# Fitting a minibinder to a charged surface

How does a small protein grip a surface where arginines and lysines lie beside glutamates, exposed backbone and patches of hydrocarbon? Polar groups are already well served by water, so a binder must offer a suitable partner for each one it covers. This is the problem posed by a site on a nucleotide-binding protein from a Thorarchaeota archaeon.

The structures and binding effects described here, however believable, are computed and have not been measured.

The target sequence, possibly one domain of the protein: MVPQIVILDTNILTVPAQFGIDIFEETERELETNIDFVILESVMRELERKFKNSSPAEKQKFRIALDLTNRCRIEKKMDSNNKSSVDEQILEFAKLSHGVIATNDKKLIEQAVSQGLPVLFLRGKKRLQLRGIIN

The starting binder, 90 residues long: NNDYLDDEDLSDEELEEEFLARRAARRRLRPAFARVDAEAAKKGGRGARIAGRLRAIAAARVLLLQDNPSIPPKFIIAELLDMRESLLAQ

Predicted starting complex, target first:
Amino acid sequence: MVPQIVILDTNILTVPAQFGIDIFEETERELETNIDFVILESVMRELERKFKNSSPAEKQKFRIALDLTNRCRIEKKMDSNNKSSVDEQILEFAKLSHGVIATNDKKLIEQAVSQGLPVLFLRGKKRLQLRGIIN
Amino acid sequence: NNDYLDDEDLSDEELEEEFLARRAARRRLRPAFARVDAEAAKKGGRGARIAGRLRAIAAARVLLLQDNPSIPPKFIIAELLDMRESLLAQ
């Protein structure tokens, strides 16, 4: 059985600290299959930068998010040229891997929807919800 | 269609009804899509897969409404439209 790839962005990784939600359990409940949780290297760097630059009030949020990355596979292979934004890399990897994008960024959600890519997002501050169809 | 991270227009009860509608639709359509995909793999590729999935959505609508009378129809219909829109964007 090949697990379903789910690609986590930075702002879904902060959901557990913000709302007390286990994003891994919620993803498994919503998709009802085995999951390969993936973080792109560019997302990992963005998270590390945000932790380093965060105010004292926000550091715990990003520390918890960083700890959660230990439960994920870090994907280092992207099509080469690093002029692409983090969001562009996420969209491209989702296409190549047939992955589900997990994000609360409205702009990224709109981009995924417009391209027919499935996206998992926070609904009602208590659940992750899939929009679209897994390919 | 709801594309917000948080929709302040829905009550807690409406959010639960929406969740139940989406779950009912996905659970019915997952095996239907699997059958469509298997048939398309034998005969016709991507175009046949998309067309077959669209037919499966259309066929499921009546059954979902019949089988879920306690769920407001608007939530079932919205989920099926979201699925259709996703397929057409591919």

The binder opens with a loop and meets the target mainly through helices 1 and 3. Each design is made from the best one so far, called the baseline, and compared with it. Target residues are always identified as such; all others belong to the binder.

## 1. F19Q+E79K

What happens when an aromatic ring in helix 1 becomes an amide and a charge in helix 3 is reversed?

Result: The pair is predicted to improve binding and becomes the baseline. Phe19 lies against target Arg29 and Arg127, which Gln19 only grazes. Lys79 hydrogen-bonds to the backbone of target Gly132, whereas Glu79 has no lasting partner. That bond may explain the gain, but neither mutation is tested alone.

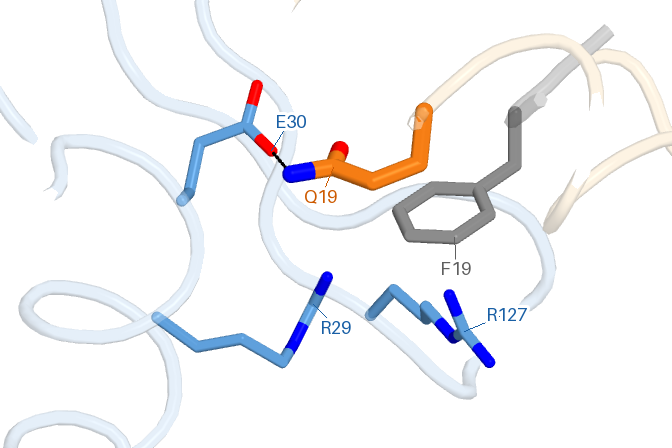
F19Q beside target Arg29, Glu30 and Arg127, with the old side chain gray, the new one orange and target residues blue. Each close-up shows one of several predicted models, with close polar atoms joined by dashes; the discussion ignores those that don't recur across predictions.

## 2. L10E+E85F

How does the binder fare with an acid added to the opening loop and another replaced by phenylalanine in helix 3?

Result: It comes out far behind in the prediction. In the baseline, Leu10 only brushes target Arg123, and Glu85 target Arg131. The variant cannot be placed reliably, and these marginal contacts do not explain the loss.

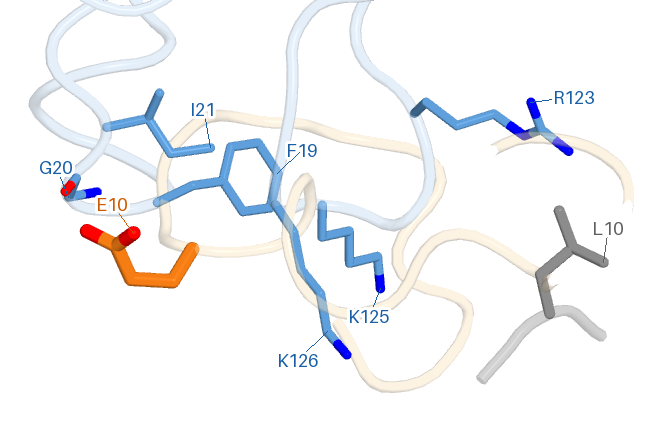
L10E overlaid on the baseline pose, near target Arg123, Lys125 and Lys126.

## 3. D82I

Can a branched hydrocarbon stand in for an aspartate in helix 3?

Result: D82I is predicted to impair binding severely. Ile82 still rests against target Arg131, but loses Asp82's salt bridge to it and the hydrogen bond to the backbone of target Gly132. Packing alone apparently cannot replace these polar interactions.

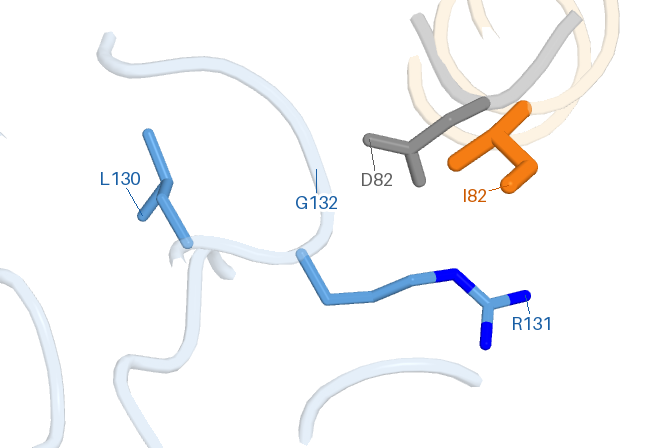
D82I beside target Leu130, Arg131 and Gly132.

## 4. L5D

What follows from turning a leucine in the opening loop into aspartate?

Result: The predicted effect is strongly negative. Leu5 sits against target Phe121, a nonpolar contact that a carboxylate imitates poorly. The variant has no dependable pose, however, so it is uncertain whether this contact accounts for the drop.

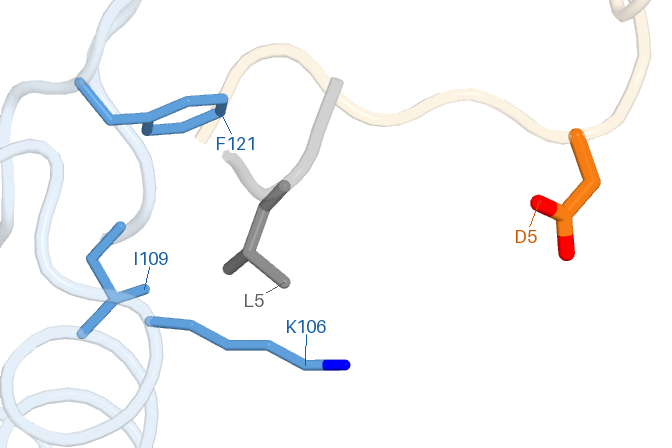
L5D overlaid on the baseline pose, near target Lys106, Ile109 and Phe121.

## 5. D12Y+K79R

What if tyrosine enters early in helix 1 while Lys79 becomes arginine?

Result: The pair is predicted to be tolerated, with no clear gain, so the baseline stays. Tyr12 gives up Asp12's salt bridge to target Lys126. Arg79, a hydrogen-bond donor like lysine, keeps the bond to the backbone of target Gly132. New contacts elsewhere, including Arg22 with the backbone of target Leu130, may offset the lost bridge.

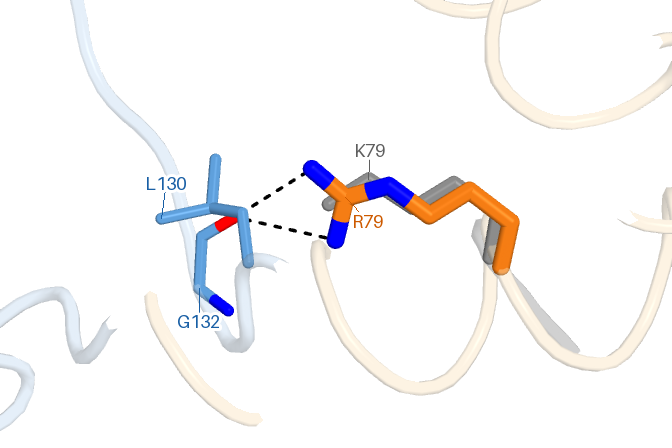
K79R beside target Leu130 and Gly132.

## 6. Q19Y

How does tyrosine compare with glutamine at position 19 of helix 1?

Result: Q19Y is predicted to boost binding and is carried forward. Tyr19 settles against target Arg29, probably because a flat ring offers arginine more surface than an amide does. Arg30 also gains hydrogen bonds to the backbone of target Leu31 and Glu32. Arg23 loses its salt bridge to target Glu32 but escapes the like charge of target Arg29.

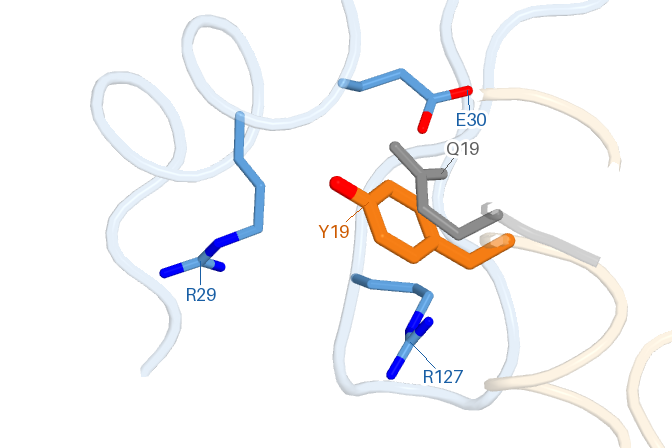
Q19Y beside target Arg29, Glu30 and Arg127.

## 7. Y4H+L10P

What do histidine and proline do to the opening loop?

Result: Together they are predicted to be highly damaging, and no credible pose emerges. Tyr4 and Leu10 only skim target Phe121 and Arg123, respectively, so lost contacts explain little. Proline might restrict the loop's shape, but its effect is not isolated.

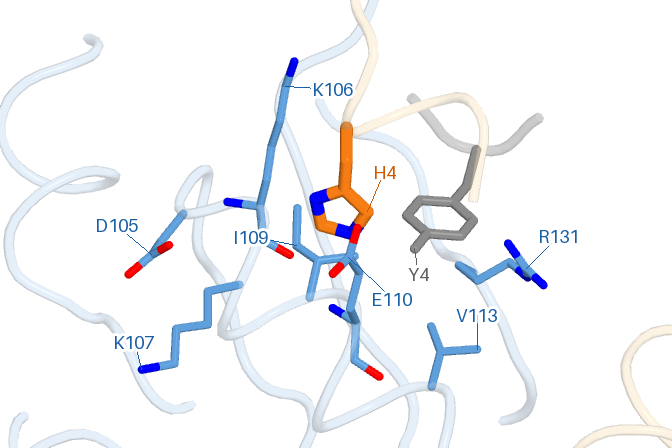
Y4H overlaid on the baseline pose, with target residues including Lys106, Ile109 and Arg131.

## 8. D12W

How does a large indole ring serve near the start of helix 1?

Result: D12W is predicted to diminish binding sharply, leaving the binder's placement uncertain. It removes the salt bridge to target Lys126, yet design 5 loses that bridge without a net penalty. Tryptophan's bulk or the different sequence background may therefore matter.

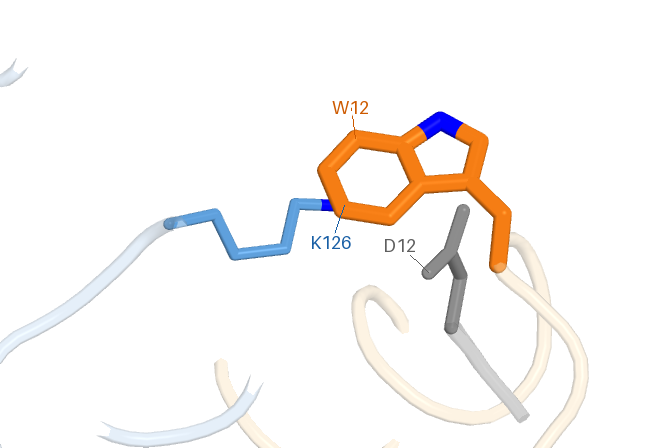
D12W overlaid on the baseline pose, near target Lys126.

## 9. Y19Q+A89Y

Suppose position 19 returns to glutamine and a tyrosine appears at the end of helix 3: what then?

Result: This design falls far behind in the prediction and has no reliable pose. It removes the ring lying against target Arg29 and enlarges Ala89, which lightly meets target residues Val113 to Gly116. Design 6 suggests that the reversion costs something, and crowding by Tyr89 may add to it.

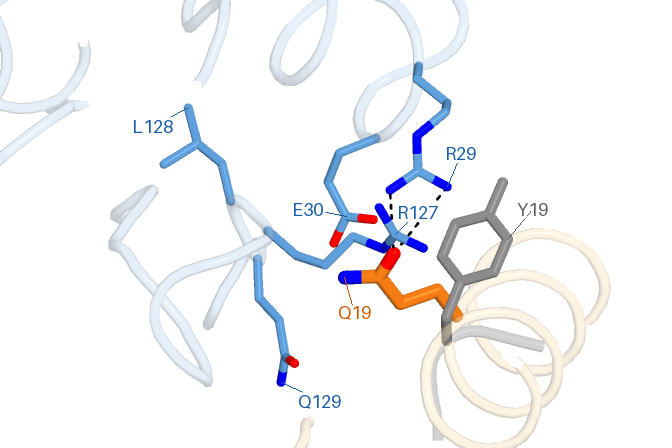
Y19Q with target residues including Arg29, Glu30 and Arg127.

## 10. R28F

What comes of exchanging an arginine in helix 1 for phenylalanine?

Result: R28F is predicted to be advantageous and joins the baseline. Neither side chain has a persistent target contact. Elsewhere, Tyr19 gains packing against target Arg127, while Ser86 loses it against target Ile133. The benefit may be indirect, and the contacts do not establish its cause.

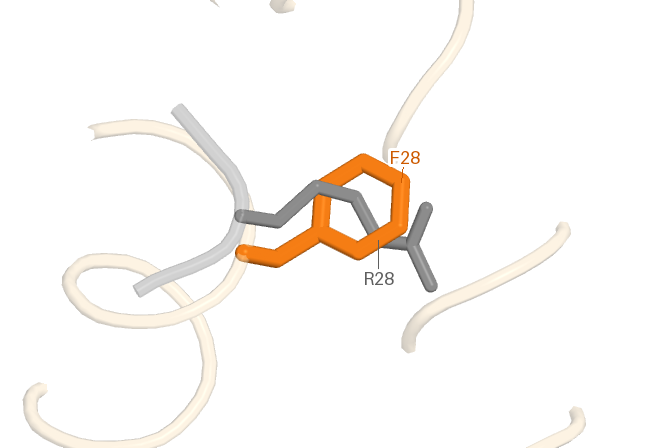
R28F, with no target residue near enough to be drawn.

## 11. D82I

How does isoleucine at position 82 fare now that Tyr19 and Phe28 are present?

Result: Its predicted effect is again strongly negative. Packing against target Arg131 survives, but the salt bridge and the bond to target Gly132 vanish. Nearby, Lys79 and Ser86 lose their bonds to the backbone of target Leu130 and Gly116, respectively. The repeated penalty suggests that Asp82 anchors this part of helix 3.

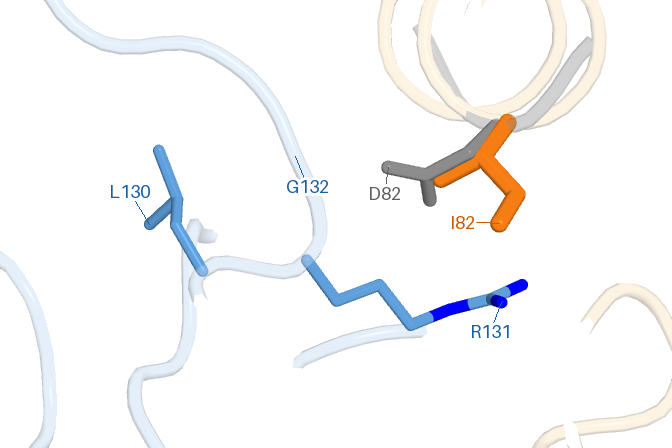
D82I with target Leu130, Arg131 and Gly132.

## 12. Y19N

Does a short amide suit position 19?

Result: Y19N is predicted to impair binding. Asn19 scarcely reaches target Arg29 and Arg127, against which Tyr19 rests, and Arg26 and Arg30 lose contacts with target Glu32. As with glutamine, an amide seems a poorer partner for these arginines than tyrosine's ring.

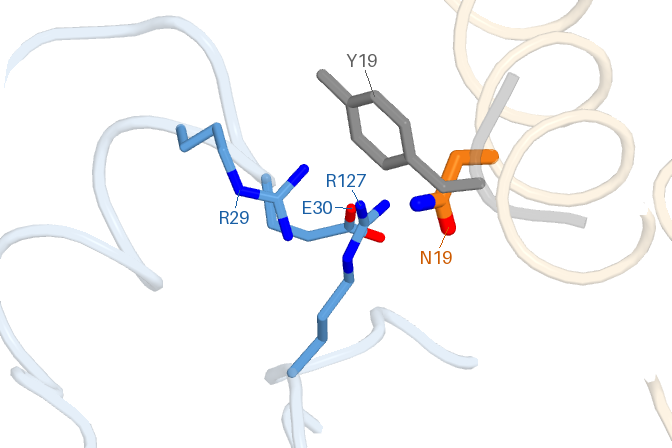
Y19N beside target Arg29, Glu30 and Arg127.

## 13. N2D+L5D

What is the effect of placing two aspartates near the binder's N-terminus?

Result: Predicted binding is essentially unchanged, and the baseline is kept. Position 2 loses a faint contact with target Gln18, and position 5 leaves target Phe121. Despite design 4, then, Leu5's packing appears dispensable in this setting. Whether N2D or the newer baseline makes the difference is unresolved.

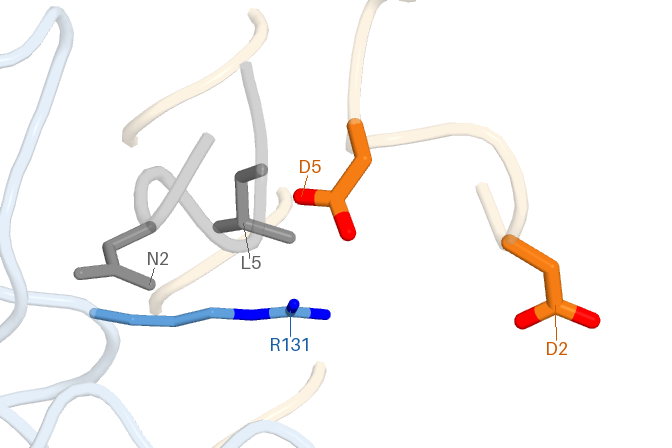
N2D+L5D with target Arg131, the old binder overlaid on the new pose.

## 14. E16L

Can leucine take the place of a glutamate in helix 1?

Result: E16L is predicted to diminish binding. Glu16 forms salt bridges with target Arg29 and Arg127, whereas Leu16 makes only glancing contact with the latter. This basic patch seems to favor an acid, and contacts gained elsewhere do not make up the loss.

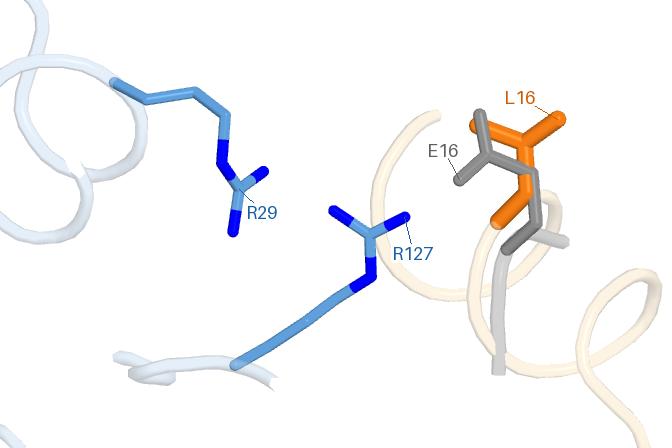
E16L beside target Arg29 and Arg127.

## 15. D12E+R23H

How does helix 1 respond to a longer acid at position 12 and histidine at 23?

Result: The pair comes out behind in the prediction. Glu12 keeps the salt bridge to target Lys126, and His23 adds hydrogen bonds to target Glu30 and Glu32. However, Arg26 loses its salt bridge and packing with target Glu32, and Tyr19 parts from target Arg127. The new bonds may displace more useful ones, though neither mutation can be blamed alone.

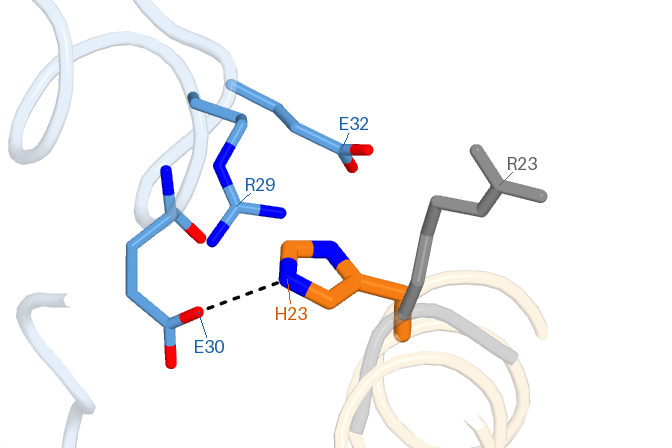
R23H beside target Arg29, Glu30 and Glu32.

## 16. Y4F

What changes when Tyr4 in the opening loop sheds its hydroxyl?

Result: Y4F is predicted to be tolerated without benefit and is not retained. Phe4 lies against target Lys106, while Tyr4 only grazes that residue and target Leu122. The hydroxyl appears to contribute little.

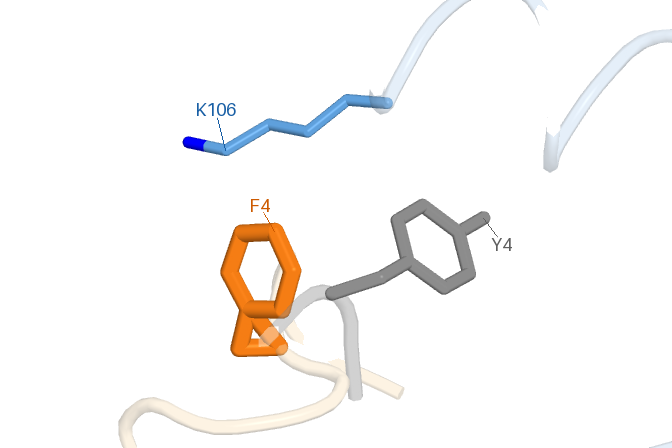
Y4F beside target Lys106, the old binder overlaid on the new pose.

## 17. D3E+E18D

What if an acid in the opening loop grows longer while one in helix 1 shortens?

Result: The design comes out level in the prediction, so the baseline stands. Asp18 preserves Glu18's salt bridge to target Arg123. Glu3, unlike Asp3, leans on that arginine and hydrogen-bonds to it through its own backbone, with no evident net gain.

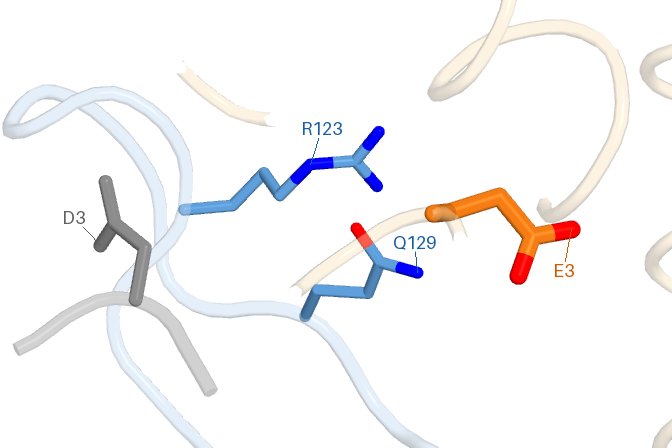
D3E near target Arg123 and Gln129, the old binder overlaid on the new pose.

## What the target favors

The best design overall is design 10, which differs from the start by F19Y+R28F+E79K and is predicted to bind far better.

Its sequence: NNDYLDDEDLSDEELEEEYLARRAARRFLRPAFARVDAEAAKKGGRGARIAGRLRAIAAARVLLLQDNPSIPPKFIIAKLLDMRESLLAQ

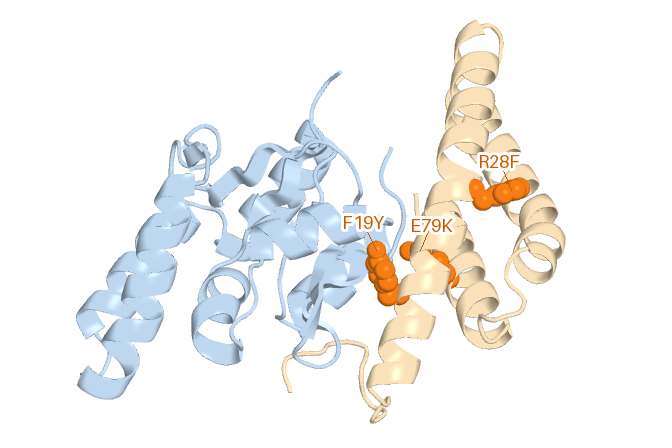
The final complex, with the target pale blue, the binder pale orange and side chains that differ from the start as orange spheres.

On helix 3, the predictions favor aspartate at position 82, paired with target Arg131 and the backbone of target Gly132. Lysine or arginine at 79 can donate hydrogen bonds to the same stretch of backbone, although neither is tested alone. Phe33 of helix 1 joins Met83 and Leu87 around target Ile133, a nonpolar cluster that no mutation probes.

On helix 1, they favor an acid at 16 and tyrosine at 19, facing target Arg29 and Arg127. Acids at 12 and 18 meet target Lys126 and Arg123, while arginines at 22, 23, 26, 27 and 30 line the acidic stretch from target Glu30 to Glu32. Phenylalanine at 28 is favored for reasons the contacts leave open.

The predictions argue against replacing the acids at 16 or 82 with hydrocarbons, putting an amide at 19 or putting tryptophan at 12. Mutations in the opening loop call for caution, since designs carrying them range from neutral to severely damaging in the prediction.